Designing a nanobody against Escherichia coli CbpM

Our target is CbpM, a chaperone modulatory protein from Escherichia coli O1:K1 / APEC. The site we are looking at is a surface of helices and neighbouring loops, where hydrophobic side chains lie among polar and acidic ones.

Here is the target sequence: MANVTVTFTITEFCLHTGISEEELNEIVGLGVVEPSEIQETTWVFDDHAAIVVQRAVRLRHELALDWPGIAVALTLMDDIAHLKQENRLLRQRLSRFVAHP

And here is our starting binder, a nanobody of 125 residues: EVQLVESGGGLVQPGGSLTLSCAASGFTFSINQMAWYRQAPGKKRELVAGITAIGRTKYMDSVKGRFTISRDNAKNSVYLQMNSLRAEDTAVYYCATLHLGRDPFTGEATGSNLWGQGTLVTVSS

Modelled complex:
Amino acid sequence: MANVTVTFTITEFCLHTGISEEELNEIVGLGVVEPSEIQETTWVFDDHAAIVVQRAVRLRHELALDWPGIAVALTLMDDIAHLKQENRLLRQRLSRFVAHP
Amino acid sequence: EVQLVESGGGLVQPGGSLTLSCAASGFTFSINQMAWYRQAPGKKRELVAGITAIGRTKYMDSVKGRFTISRDNAKNSVYLQMNSLRAEDTAVYYCATLHLGRDPFTGEATGSNLWGQGTLVTVSS
Repeated sequence: MANVTVTFTITEFCLHTGISEEELNEIVGLGVVEPSEIQETTWVFDDHAAIVVQRAVRLRHELALDWPGIAVALTLMDDIAHLKQENRLLRQRLSRFVAHP
Repeated sequence: EVQLVESGGGLVQPGGSLTLSCAASGFTFSINQMAWYRQAPGKKRELVAGITAIGRTKYMDSVKGRFTISRDNAKNSVYLQMNSLRAEDTAVYYCATLHLGRDPFTGEATGSNLWGQGTLVTVSS
């Protein structure tokens, strides 16, 4: 069965996620979301991007932050997740070398 | 009009350093992410480094620790400090951004990738 990738134009994406075009410009510049493919004259976004933005919109309302604040928060959450994974892997490697007196 | 103008390219020996500059105009620089790309002869254009509007950076693996991207929002400028240059770094370097503009006839939003004209960096003994 062929996979169907759902893609959105700028207008469809803004309608689907509930953000304005001005907000889209800002959050792309902040790195919250990027177009899934950069075409010469048209950005397109996939359904993953829509999920990310919908969560960001909800988080923004819940935290009462502006978009730069949300971008920092999302970045820090990703950093924490990465560091937790790295810590888990390092502890796993260290447990192989811990001496048993 | 939107412009990205690169400068600072030139001939340098292996192990040398160069600083590339990119002056931007015609859009709100402070809210745009900026990037440096490069294209060596016969190769595809590749991302070298990026910097978000809030200063978060990323680098391709082969340049990590040698190159530093930075921005000065007061001067509408982005920079690439290139150290420990190697022959493989020889390429045309392009400043780039993702730009949301408007079609002047329809008024519809259009997204594009904007590029400067490039600055040549040659690393050779």

Every structure and effect we discuss comes from a model's prediction of the interface, not from a measurement. Numbering runs sequentially along each chain, without an antibody scheme, and mutations are always in the binder.

At the start, CDR1 rests on target G29, while CDR2 covers target L30 and reaches A71, V72, T75 and D79. CDR3 spreads across target E21, N25, V28 and the loop running from P35 to W43. We compare each mutant with the running best, beginning with this design.

1. We begin in CDR2 with A53H, which is predicted to impair binding. The alanine's backbone hydrogen-bonds to the backbone of target G29. Histidine gives that up to lie against target L30, A71 and V72, while binder Q33 and T52 lose their packing on G29 and L30. The ring probably takes too much room for the loops to sit as before.

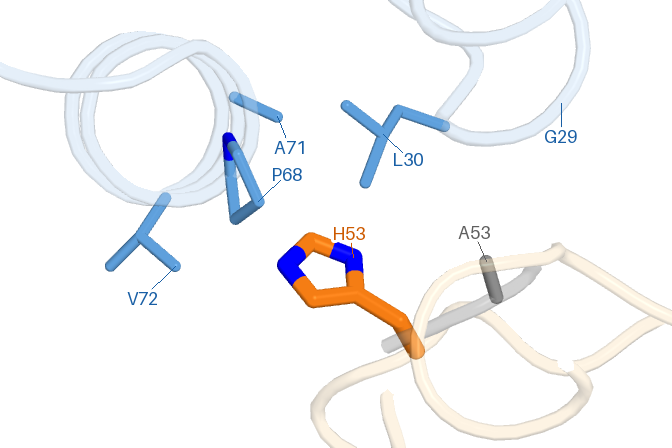
A53H near target G29, L30, A71 and V72, with the old side chain gray, the new one orange and target residues blue. Dashes in these pictures mark polar contacts in a single prediction; the discussion ignores those that don't recur across predictions.

2. Next we combine T52N in CDR2 with T110I and S112T in CDR3, and the set is expected to hurt. N52 adds a hydrogen bond to the backbone of target L30, and I110 meets target T41. Position 112 loses its hydrogen bond to target W43, although binder G111 picks one up. With gains and losses so mixed, we cannot single out a cause.

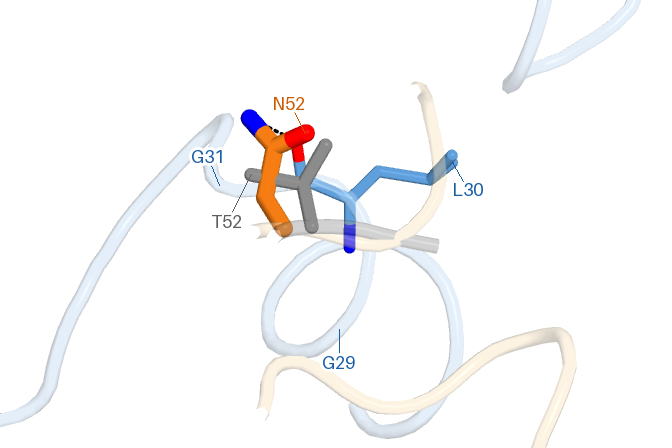
T52N beside target G29, L30 and G31.

3. L100I, in CDR3, is predicted to diminish binding sharply. Leucine rests against target N25 and W43. With isoleucine the model cannot place the binder reliably, so we have no new contacts to read. Branching next to the backbone may fit poorly here, but that is a guess.

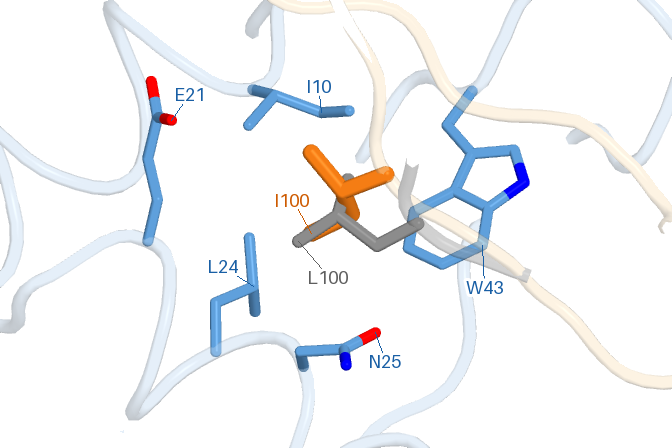
L100I with target I10, E21, L24, N25 and W43.

4. Back in CDR2, R56Q is predicted to improve binding. Arginine lies along target T75 and forms a salt bridge with D79, whereas the shorter, neutral glutamine hydrogen-bonds to T75. An exposed salt bridge often earns little because water competes for both charges, which may be why the trade pays. We carry Q56 forward in the running best.

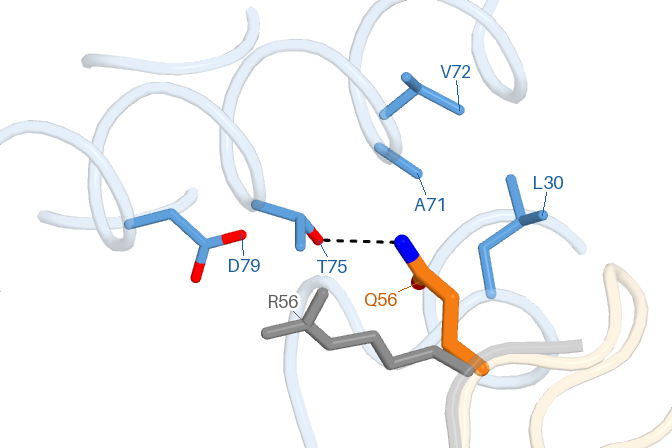
R56Q with target L30, A71, V72, T75 and D79.

5. The CDR3 mutation L98T is expected to hurt a great deal. Leucine sits among target V28, P35 and W43. Threonine still touches V28 and W43 and meets I38, but loses P35. A smaller, polar side chain probably covers this hydrophobic patch poorly, and the extra contacts made by binder R45 and L100 do not compensate.

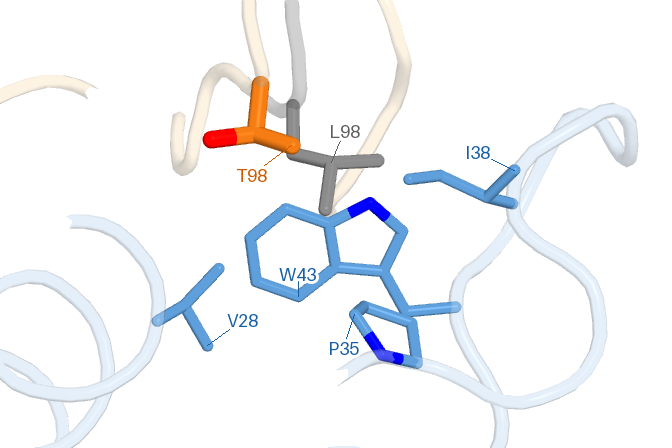
L98T among target V28, P35, I38 and W43.

6. With T110F, also in CDR3, predicted binding is essentially unchanged. Threonine only grazes target I10, while phenylalanine leans on target T41. Some packing is gained elsewhere, and binder A109 loses touch with target E21. These shifts may simply cancel, and we keep T110.

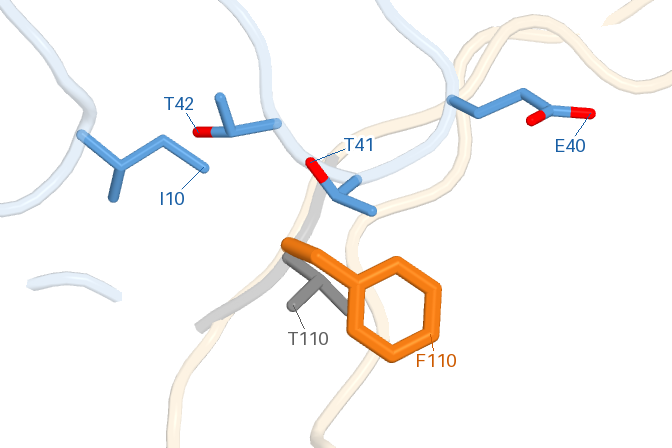
T110F near target I10, E40, T41 and T42.

7. Now take L100M, which is predicted to boost binding. Methionine keeps the leucine's contacts with target N25 and W43 and extends to I10 and L24. Binder G111 also gains a backbone hydrogen bond with W43. Since isoleucine fares so differently here, shape seems to matter: a flexible, unbranched chain can reach where branched ones do not. M100 joins the running best.

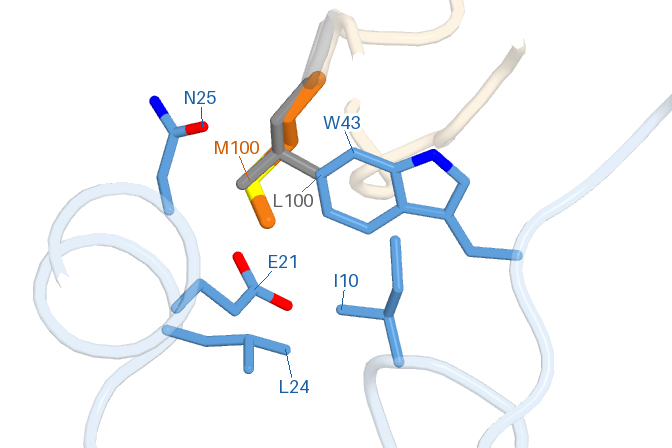
L100M with target I10, E21, L24, N25 and W43.

8. Further along CDR3, S112M is expected to hurt slightly. The backbone hydrogen bond to target W43 survives, and methionine adds packing against target E40. The contacts do not explain this small setback, and serine stays.

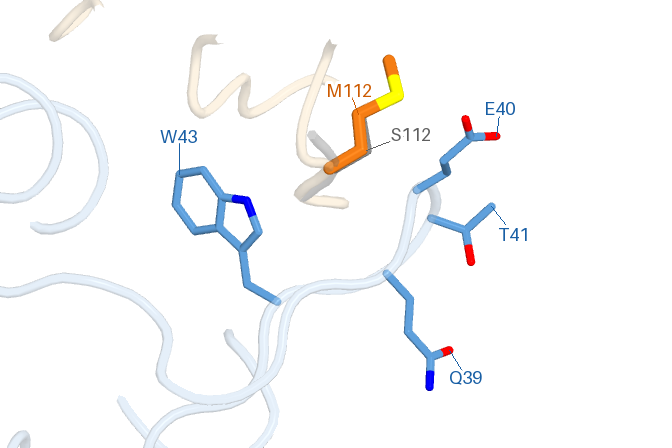
S112M beside target Q39, E40, T41 and W43.

9. Q56R restores the original arginine and is predicted to impair binding. The salt bridge to target D79 returns, as does packing of binder I54 on target A71 and V72. But the hydrogen bond to T75 goes, and in CDR3, L98 loses target P35 and S112 its bond to W43. So glutamine is preferred with either leucine or methionine at position 100.

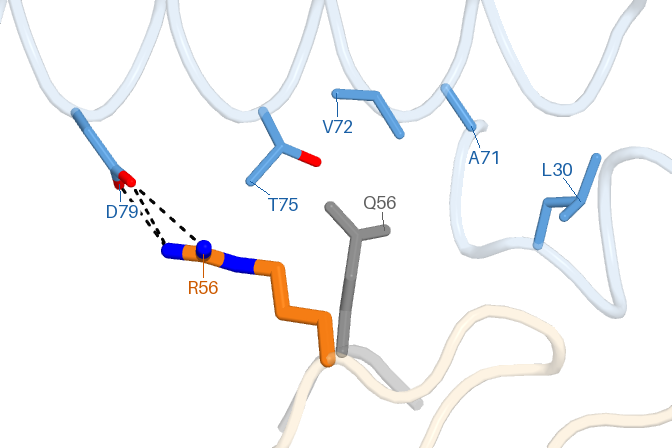
Q56R with target L30, A71, V72, T75 and D79.

10. Nearby in CDR2, I54M is predicted to diminish binding. Isoleucine rests on target L30, and methionine touches both L30 and P68, so the contacts alone do not account for the loss. Perhaps the stiffer isoleucine costs less to hold in place.

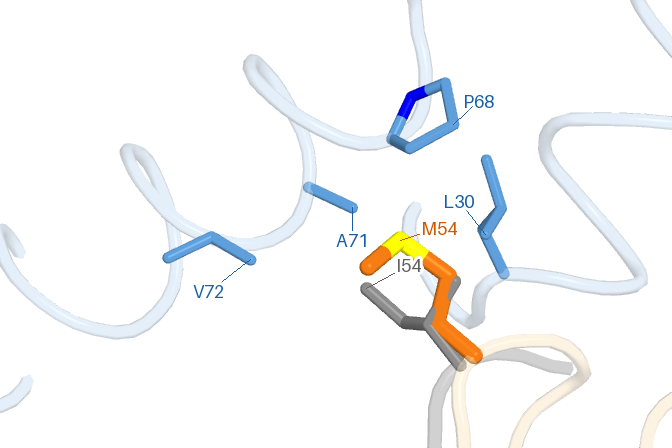
I54M near target L30, P68, A71 and V72.

11. R102Y, in CDR3, is expected to make little difference. The salt bridge with target E21 disappears, and tyrosine merely brushes E21 and E22. Meanwhile binder N113 gains hydrogen bonds to the target backbone at Q39 and E40. Either the bridge is worth little or such gains offset it. We keep R102.

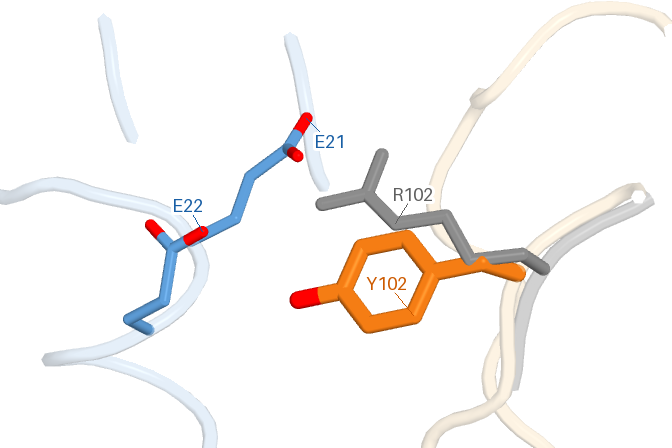
R102Y beside target E21 and E22.

12. This mutant joins N32Q and Q33R in CDR1 with Q56R, and it is predicted to impair binding. Position 32 remains in marginal contact. Binder Q33 hydrogen-bonds to target E34 and the backbone of V28; arginine exchanges these for a backbone bond with G29 and forms no salt bridge to E34. R56 again pairs with target D79. Because Q56R is unfavorable alone, we cannot tell what the CDR1 mutations contribute.

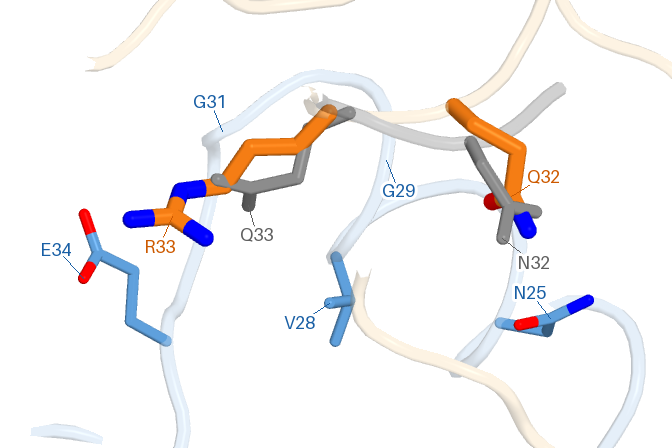
Q33R and N32Q with target N25, V28, G29, G31 and E34.

13. Together, I31S, Q33E and S112L are expected to hurt. Position 31 hardly meets the target either way, and L112 keeps the backbone bond to target W43. E33 loses the glutamine's hydrogen bonds to target V28 and E34 and puts a negative charge near E34. Repulsion is a plausible cause, but it is not isolated, and CDR3 also loses contacts with target I10 and E21.

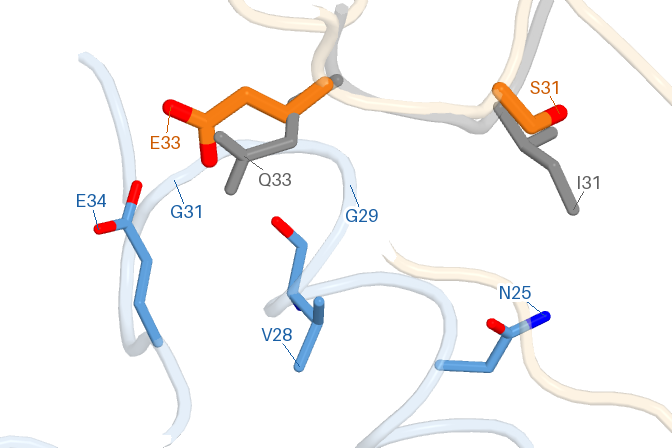
Q33E and I31S with target N25, V28, G29, G31 and E34.

14. On its own, T52N leaves predicted binding about where it is. Both side chains lie against target L30, and asparagine adds a hydrogen bond to its backbone. Among other shifts, however, binder Q33 loses its bond to target E34, which may offset the gain. T52 stays.

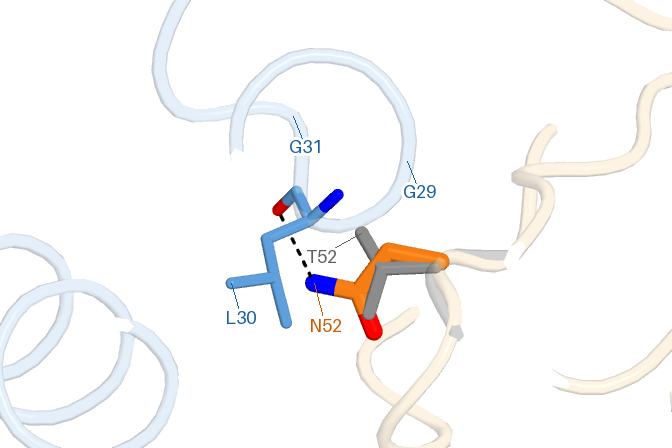
T52N next to target G29, L30 and G31.

15. Now we bring in N32Y in CDR1 with H99Y and S112Y in CDR3, a combination predicted to improve binding. Where N32 only skims target G29, Y32 lies against target N25 and hydrogen-bonds to it. Y99, like the histidine, scarcely reaches target W43, and Y112 gives up the serine's bond to that residue. The contacts point toward Y32, though this mutant cannot separate the three. All of them enter the running best.

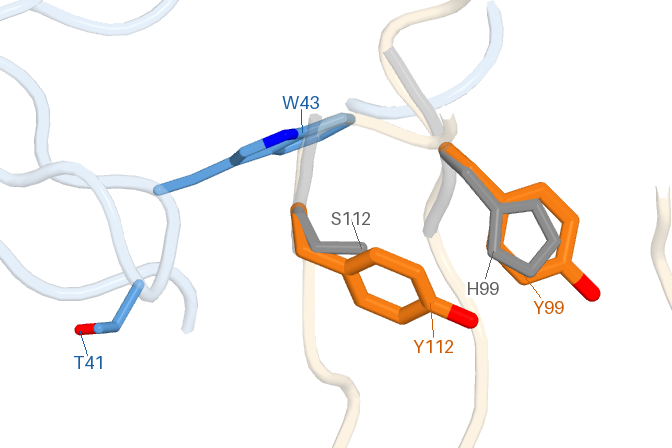
S112Y and H99Y near target T41 and W43.

16. Y32G is predicted to diminish binding greatly. Glycine loses both the packing and the hydrogen bond at target N25, leaving only a faint touch on G29. Binder Y112 gains a backbone bond to target W43 without making up the difference. This supports a real role for the tyrosine at 32, although glycine may also loosen CDR1.

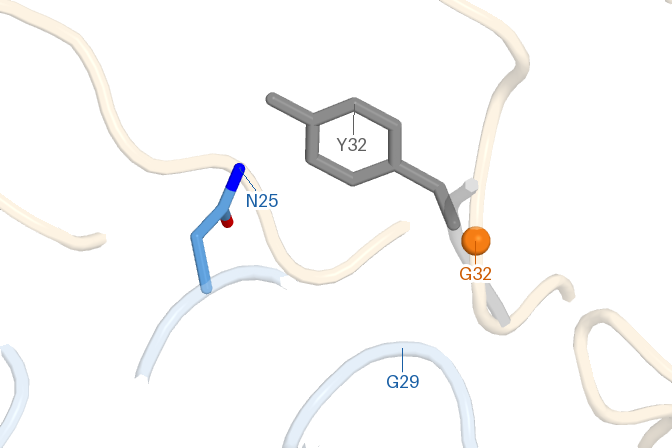
Y32G beside target N25 and G29.

17. The combination of I31Y, T52N and G111S is expected to hurt severely. Y31 stays at the fringe, and N52 again bonds to the backbone of target L30. Binder G111 makes backbone hydrogen bonds to target T42 and W43, whereas serine only leans on W43. Binder Y32 also loses target N25, and Q33 its bond to E34. Since T52N is neutral in an earlier background, we might suspect that position 111 needs glycine's backbone freedom, or that Y31 displaces CDR1, but neither is tested alone.

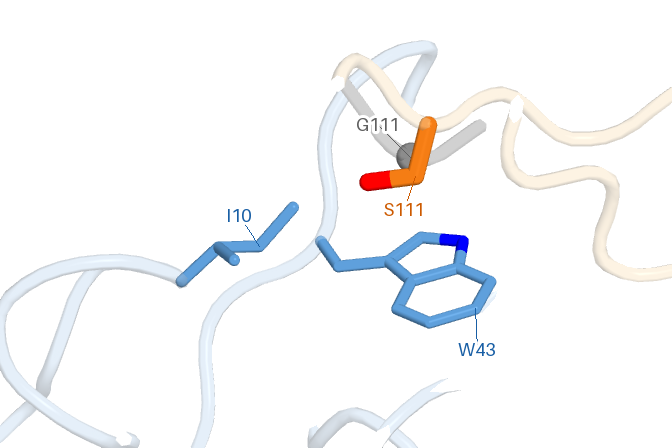
G111S with target I10 and W43.

The best design overall is mutant 15, which carries N32Y, R56Q, H99Y, L100M and S112Y. It is predicted to bind far better than the starting nanobody, and its interface is modelled with confidence.

Here is its sequence: EVQLVESGGGLVQPGGSLTLSCAASGFTFSIYQMAWYRQAPGKKRELVAGITAIGQTKYMDSVKGRFTISRDNAKNSVYLQMNSLRAEDTAVYYCATLYMGRDPFTGEATGYNLWGQGTLVTVSS

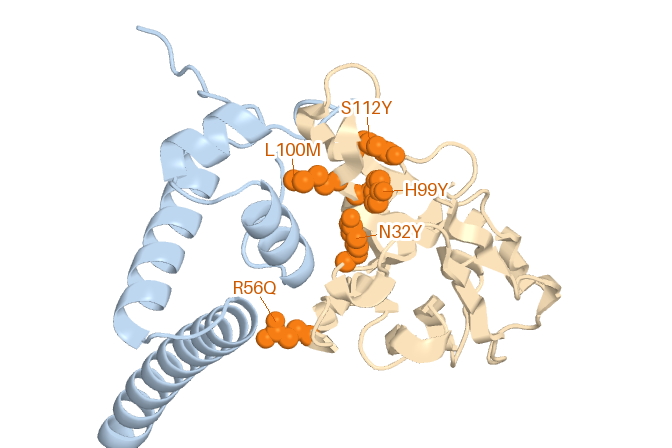
The whole final complex, with the target pale blue, the binder pale orange and the side chains that differ from the start as orange spheres.

So what does CbpM want from a binder? In CDR3, the predictions favor well-fitted hydrophobic side chains around target W43: leucine at 98 against V28 and P35, and methionine at 100 reaching I10 and L24. Glycine at 111 accompanies them, pairing its backbone with the target loop. In CDR1 they favor tyrosine at 32 against target N25 and, less certainly, a neutral glutamine at 33 bonding to V28 and E34. In CDR2 they favor a small alanine at 53 beside target G29, isoleucine at 54 on L30, and glutamine at 56 bonding to T75. Binder positions 52, 102 and 110 tolerate the single mutations tried, while the separate value of the tyrosines at 99 and 112 is unknown.

The predictions argue most strongly against threonine at 98, isoleucine at 100 and glycine at 32. They also disfavor a bulky histidine at 53, methionine at 54, arginine at 56, and possibly a negative charge facing target E34. On this surface, they tend to reward a close fit and well-placed hydrogen bonds more than an extra contact or salt bridge.